# Reading a nanobody interface on a LysR family regulator

How does a binder grip a surface where acidic, basic and hydrophobic side chains sit side by side? Covering polar groups strips away their water, so packing has to be balanced with hydrogen bonds and charge pairing. Here a nanobody faces that problem on a LysR family transcriptional regulator from Bacillota, possibly just one domain of it.

Target: MELNQLEYFRTLAQIQHFTQAAKELHITQPALSLSIAKLEDELGVSLFERQGRKVCLNRYGEIFLKRIETALIEIEKGKQELLEELNPV

Starting nanobody: EVQLVESGGGLVQAGGSLRLSCAASGSTGTIIAMRWYRQAPGKQRELVASILMDGMENYVDSVKGRFTISRDNAENTLYLQMNSLKPEDTAVYYCWDQYFDDDSIDYWGQGTQVTVSS

Folding the sequences together gives this model.
């Protein structure tokens, strides 16, 4: 499981379109789709379902996103704490 | 548009084998991922095996060493070879394909029943 896969998952969950999410992430649509497929394979569940042209979180996706948002925030907090130690005000 | 049709299901005794096929027809594009799922009565649909465009294969732990996913690009057909079948493998098996086109559109088959008797 790679950190980029989790960031891509969050962005797709927000934008709900593979093409638009890939554009926001500055990657190709197939690269985004492959990254999501690998994440789903590791978890053993689908995280999304289609509603027309929109890609929406399913129940598993909702559960996972709540935890992933917290995890990404904690990683960012850790980075900020190190920067503050290096550059105290 | 793509249609997926599963075949090869049936009744088999424990320890037996089946080979499932999933034929894709219609305007097929570039494949991103292909998967087999299964759903036992009263349970949620679960991933069984996948093969991705980079050739990576994945299996749920309960079928590792017993099931093999493969594809035939010339026939646009996905296979699942199921060996050493157990009663807990009883389920409706679905194929799933995801394509590059149309915002990474995906399609489901209608399913094929696999029943493993003890």
């Amino acid at each position: 499981m790679e950190l980029n896969q989790l960031e891509y998952f969050r962005t797709l969950a927000q934008i709900q379109h593979f093409t638009q999410a890939a554009k926001e992430l500055h990657i190709t649509q197939p690269a985004l789709s492959l990254s999501i497929a690998k994440l789903e394979d590791e978890l053993g569940v689908s995280l999304f379902e289609r509603q027309g042209r929109k890609v929406c979180l399913n129940r598993y996706g909702e559960i996972f996103l709540k935890r992933i948002e917290t995890a990404l925030i904690e990683i960012e907090k850790g980075k900020q704490e190190l920067l503050e130690e290096l550059n105290p005000v | 548009e793509v249609q997926l049709v599963e075949s090869g299901g049936g009744l088999v005794q424990a320890g037996g084998s089946l080979r499932l096929s999933c034929a894709a027809s219609g305007s097929t594009g570039t494949i991103i991922a292909m998967r087999w799922y299964r759903q036992a009565p009263g349970k949620q649909r679960e991933l069984v095996a996948s093969i991705l465009m980079d050739g990576m294969e994945n299996y749920v732990d309960s079928v590792k060493g017993r099931f093999t996913i493969s594809r035939d690009n010339a026939e646009n057909t996905l296979y699942l070879q199921m060996n050493s079948l157990k009663p807990e493998d009883t389920a409706v098996y679905y194929c799933w394909d995801q394509y590059f086109d149309d915002d990474s559109i995906d399609y489901w088959g209608q399913g094929t029943q696999v029943t493993v008797s003890s």

All structures and outcomes here are computed, and none comes from an experiment. Numbering is sequential along each chain, not an antibody scheme. Edited residues belong to the binder, whose binding loops are CDR1, CDR2 and CDR3; the partners they touch belong to the target. Each variant is built from and compared with the baseline, the best design so far.

## Gln98 to Leu, Ile105 to Thr

In CDR3, Gln98 grazes target Phe18 and Ser33, and Ile105 grazes Arg50. Would these edits change binding?

Prediction: Yes, binding is far weaker, and the baseline stays. No reliable pose emerges, which such faint original contacts do not explain.

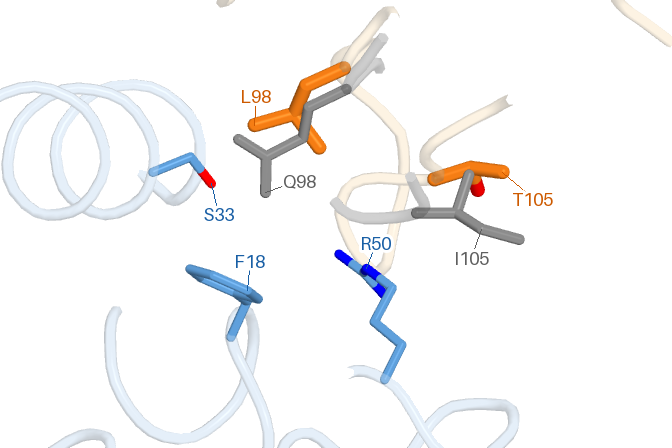
Gln98 to Leu and Ile105 to Thr, with old side chains gray, new ones orange, and target Phe18, Ser33 and Arg50 blue. These views use one predicted model apiece and draw its polar contacts as dashes; the discussion ignores those that don't recur across predictions.

## Leu52 to Tyr, Ser104 to His

CDR2's Leu52 rests against target Leu34 and Lys38. CDR3's Ser104 touches Phe18 and hydrogen-bonds to Gln29, Ser33 and, through its backbone, Arg50. Which way does affinity move?

Prediction: Sharply downward, with no dependable pose. Either ring may crowd its neighbours.

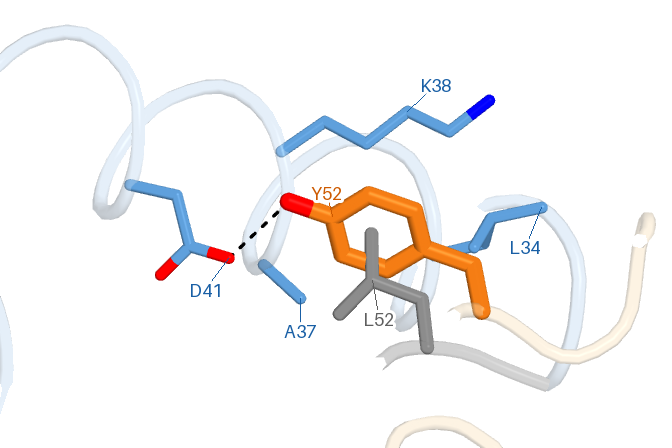
Leu52 to Tyr beside target Leu34, Ala37, Lys38 and Asp41.

## Ile32 to Val, Asp103 to Gly

CDR1's Ile32 touches target Ser33. CDR3's Asp103 lies against His17 and Phe18 and hydrogen-bonds with Phe18, Thr19 and Arg50, largely through backbone atoms. Would this variant hold more firmly?

Prediction: No, less firmly. Val32 still meets Ser33, but Gly103 only skims the target around Arg53. Losing the aspartate's network is the likely cost.

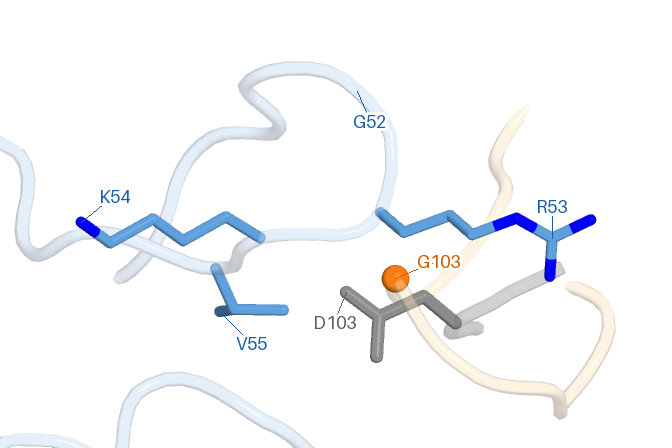
Asp103 to Gly near target Arg53 and Val55, with the old binder laid onto the new pose.

## Asn58 to Ser, Phe100 to Tyr, Ser104 to Thr

CDR2's Asn58 touches target Asp41 and bonds to its backbone. CDR3's Phe100 meets Pro30 and makes a backbone hydrogen bond to Gln29, also a partner of Ser104. Would binding differ?

Prediction: Yes, it strengthens, and this becomes the baseline. Ser58 hardly reaches Asp41, Tyr100 lies against Gln29 and Pro30, and Thr104 keeps serine's contacts. Binder Asp103 trades target His17 and Phe18 for a salt bridge to Arg53. No single edit can take the credit.

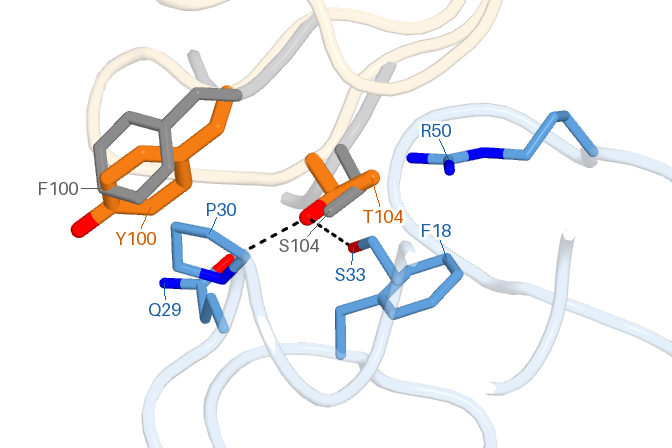
Ser104 to Thr and Phe100 to Tyr beside target Phe18, Gln29 and Pro30.

## Arg35 to Lys, Thr104 to Ser

CDR1's Arg35 forms salt bridges with target Glu40 and Asp41, packs against Glu40 and bonds to Ala37's backbone. Thr104 contacts Phe18, Gln29, Ser33 and Arg50. Where does affinity go?

Prediction: Downward. Ser104 keeps those contacts, and Lys35 keeps the polar ones but loses the Glu40 packing. Arginine's broad, flat tip may suit the acidic pair better.

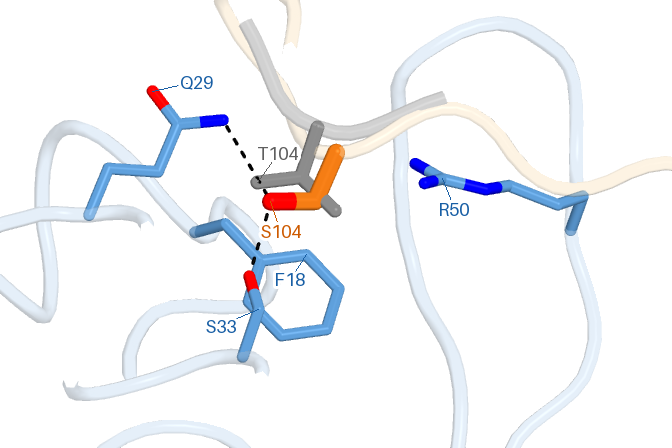
Thr104 to Ser among target Phe18, Gln29, Ser33 and Arg50.

## Arg35 to Met, Asp54 to Asn

Arg35 pairs with target Glu40 and Asp41, and CDR2's Asp54 with Lys38. Would neutral replacements grip more tightly?

Prediction: No, far less tightly, and the pose is uncertain. Removing both charges probably costs important salt bridges.

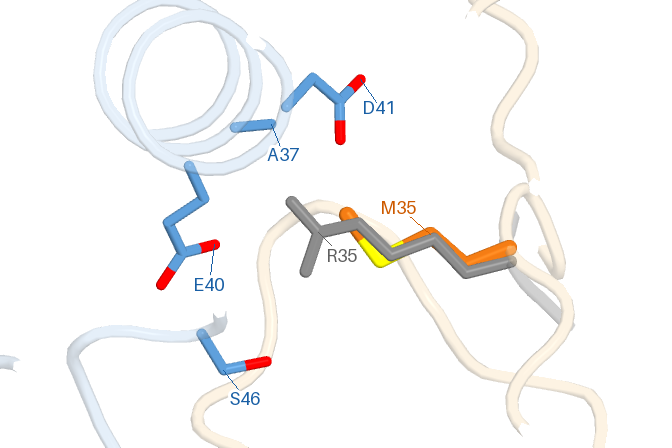
Arg35 to Met, overlaid on the baseline pose, near target Glu40 and Asp41.

## Arg35 to His, Asp102 to Leu

Arg35 bridges the same acidic pair, while CDR3's Asp102 brushes target Thr19 and Gln29. Would this variant bind any differently?

Prediction: Yes, far more weakly, without a credible pose. Histidine, shorter and mostly uncharged, probably cannot stand in for arginine.

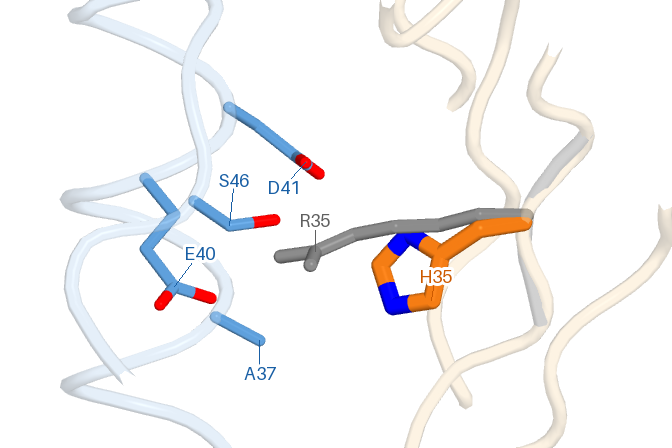
Arg35 to His, overlaid on the baseline pose, near target Glu40 and Asp41.

## Arg35 to Phe, Thr104 to Phe

Arg35 engages target Glu40 and Asp41, and Thr104 sits against Phe18. How does affinity respond to two phenylalanines?

Prediction: It falls steeply, and no pose is trustworthy. A nonpolar ring offers the acids no countercharge, a plausible cause, though Phe104 may also fit poorly.

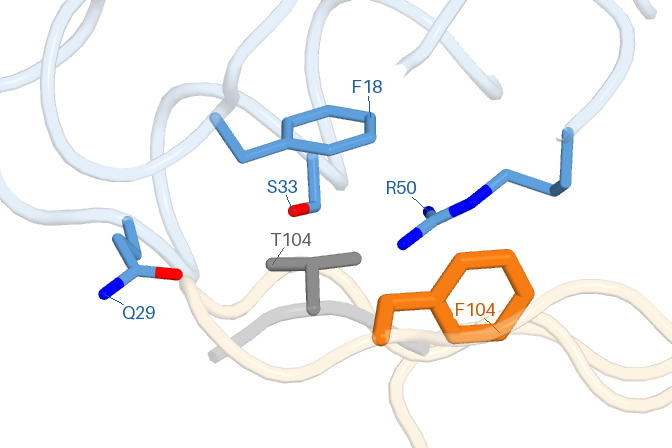
Thr104 to Phe, overlaid on the baseline pose, near target Phe18, Gln29, Ser33 and Arg50.

## Tyr100 to Phe, Thr104 to Ser

Tyr100 lies against target Gln29 and Pro30, and Thr104 bonds to Gln29, Ser33 and Arg50. Would restoring the starting residues give a firmer hold?

Prediction: Yes, and this becomes the baseline. Ser104 keeps threonine's contacts, Phe100 regains its Gln29 bond, and binder Asp103 returns from target Arg53 to His17 and Phe18. Only Asn58 to Ser now differs from the start, so that edit accounts for the net predicted gain.

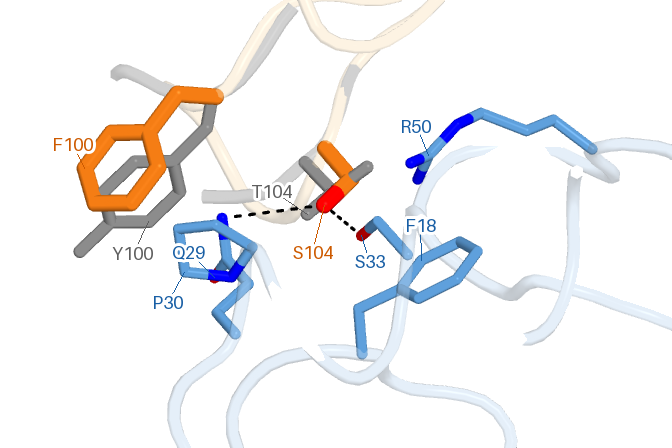
Thr104 to Ser and Tyr100 to Phe beside target Phe18, Gln29 and Pro30.

## Ala33 to Pro, Ser104 to Ala

CDR1's Ala33 just reaches target Ala37, and Ser104 bonds to Gln29 and Ser33. Would these edits alter binding?

Prediction: Yes, it weakens greatly, leaving no reliable pose. Proline may distort CDR1, and alanine gives up a hydroxyl without adding packing.

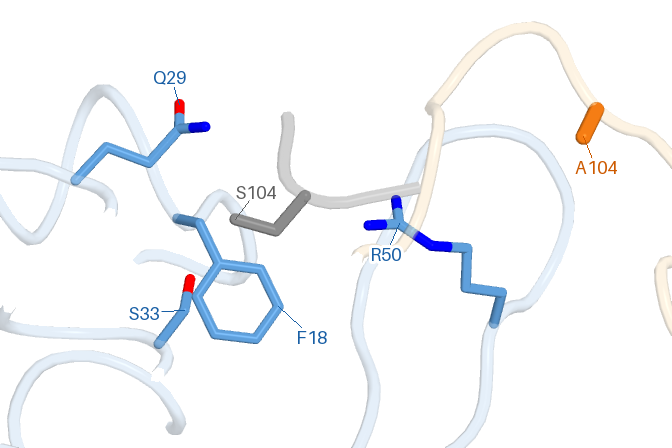
Ser104 to Ala, overlaid on the baseline pose, near target Phe18, Gln29 and Ser33.

## Met56 to Glu, Ser104 to Tyr

CDR2's Met56 leans on target Lys38, and Ser104 bonds to Gln29, Ser33 and Arg50. Which direction does affinity take?

Prediction: Downward. Glu56 gains a salt bridge to Lys38, while Tyr104 packs against Phe18, Arg50 and Val55 without serine's hydrogen bonds. The new contacts apparently do not repay the losses.

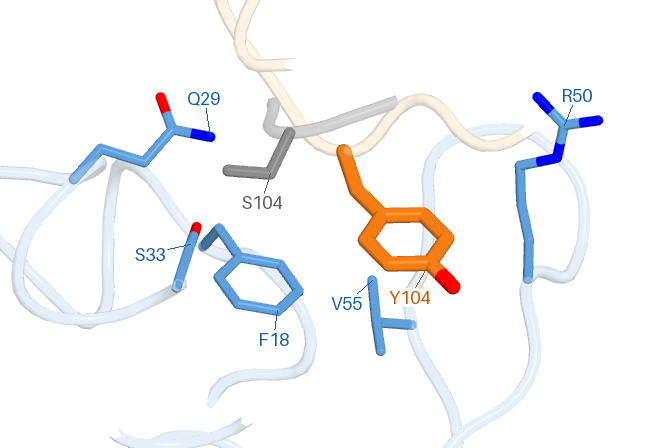
Ser104 to Tyr beside target Phe18, Arg50 and Val55.

## Asp102 to Ser, Ser104 to Pro

Asp102 now grazes target Arg50, and Ser104 holds its hydrogen bonds beside Phe18. Would the edited binder hold on better?

Prediction: No, far less firmly. Ser102 brushes Thr19 and Gln29. Pro104 meets Phe18 and Gln29 and keeps the backbone bond to Arg50, but loses Ser33. Its rigid ring may strain the loop.

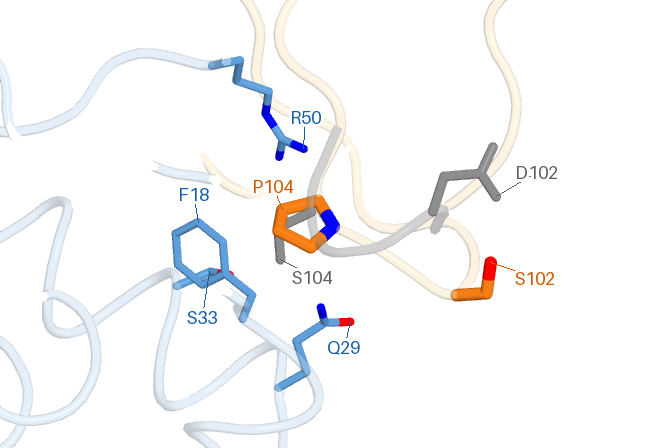
Ser104 to Pro and Asp102 to Ser near target Phe18, Gln29, Ser33 and Arg50.

## Ser50 to Gly, Asp102 to Trp

The binder's Ser50, in CDR2, hydrogen-bonds to target Asp41, while Asp102 scarcely reaches the target's Arg50. Would binding change?

Prediction: Yes, it is much weaker, with no convincing pose. The missing hydroxyl, tryptophan's bulk or both could be responsible.

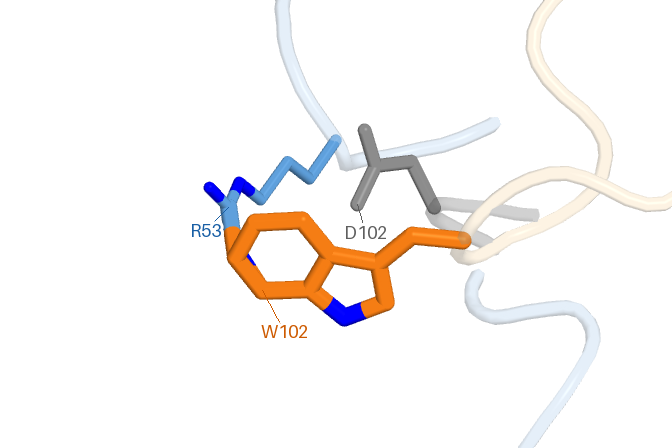
Asp102 to Trp near target Arg53.

## Ser58 to Met, Ser104 to Ile

In this baseline, Ser58 hydrogen-bonds to target Asp41, and Ser104 to Gln29, Ser33 and Arg50. Which way does affinity shift?

Prediction: Upward, and both edits enter the baseline. Met58 lies against Asp41. Ile104 packs against Phe18, Gln29 and Ser33 and retains the backbone bond to Arg50. Binder Ile32 and Leu47 also gain packing. Close fit seems to outweigh the lost hydrogen bonds, though neither edit is tested alone.

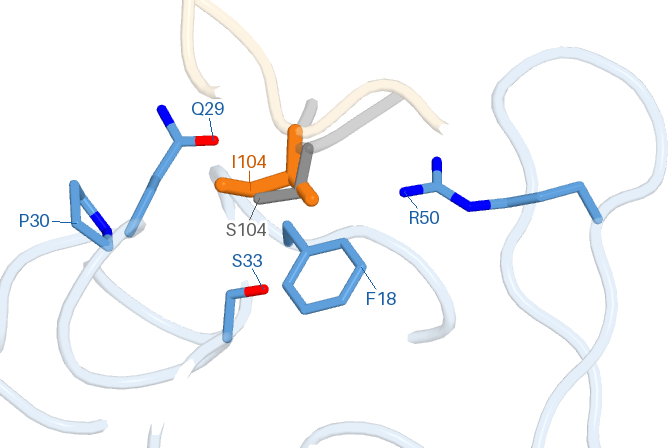
Ser104 to Ile among target Phe18, Gln29, Ser33 and Arg50.

## Ser50 to Tyr, Leu52 to Asp

Ser50 bonds to target Asp41, and Leu52 covers Leu34 and Lys38. Would these edits tighten the grip?

Prediction: No, it loosens greatly, and the pose is unresolved. Tyrosine may be too large, and aspartate would put a charge beside hydrophobic Leu34.

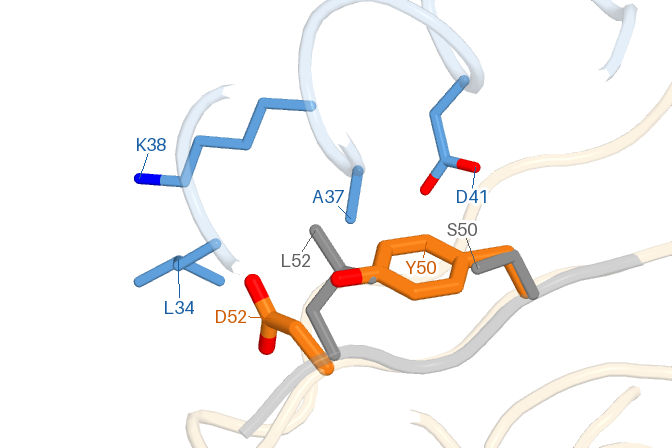
Ser50 to Tyr and Leu52 to Asp, overlaid on the baseline pose, near target Leu34, Lys38 and Asp41.

## Arg35 to Ser, Ser50 to Asn, Leu52 to Met

Arg35 and Ser50 share target Asp41, and Leu52 rests on Leu34 and Lys38. Would this variant bind differently?

Prediction: Yes, far more weakly, with no dependable pose. Losing arginine's salt bridges is a likely cause, but the three effects cannot be separated.

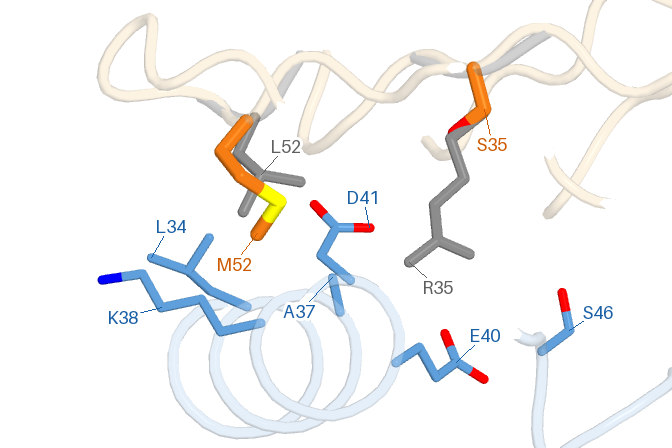
Leu52 to Met and Arg35 to Ser, overlaid on the baseline pose, near target Leu34, Glu40 and Asp41.

## The resulting design

The best design differs from the start by Asn58 to Met and Ser104 to Ile, and is predicted to bind far more strongly, with a confidently modelled interface.

Final nanobody: EVQLVESGGGLVQAGGSLRLSCAASGSTGTIIAMRWYRQAPGKQRELVASILMDGMEMYVDSVKGRFTISRDNAENTLYLQMNSLKPEDTAVYYCWDQYFDDDIIDYWGQGTQVTVSS

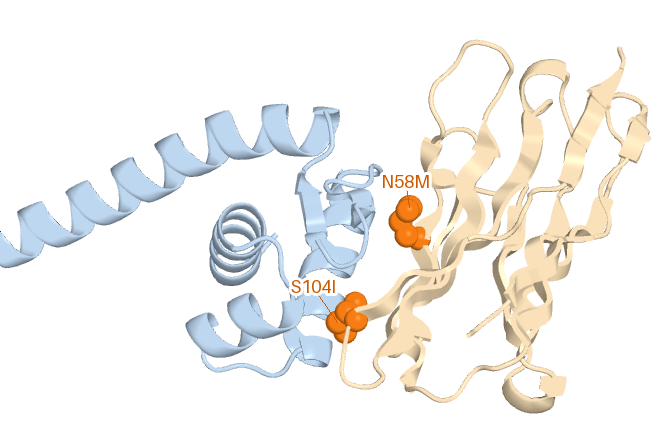
The final complex, target pale blue and binder pale orange, with Met58 and Ile104 as orange spheres.

## What this target wants

The predictions favor charge pairing around a packed centre. Binder Arg35 meets target Glu40 and Asp41, supported by the small hydroxyl side chain of Ser50. Binder Asp54, Asp103 and Asp106 pair with target Lys38, Arg53 and Arg50, respectively. The binder's hydrophobic Ile32, Leu52, Met53 and Phe100 cover the target helix around Pro30 and Leu34, while framework Tyr37 and Gln44 hydrogen-bond to target Ser46 and Tyr60.

At binder position 104, the favored designs carry serine, threonine or isoleucine, each reaching target Phe18, Gln29 and Ser33 while keeping the backbone bond to Arg50. Isoleucine together with Met58 fares best.

The predictions argue against replacing Arg35, even with lysine, altering Ser50 or Leu52, trimming Asp103 to glycine, or placing alanine, proline or an aromatic ring at 104. Each of those edits comes with others, so these cautions are inferences from combined changes.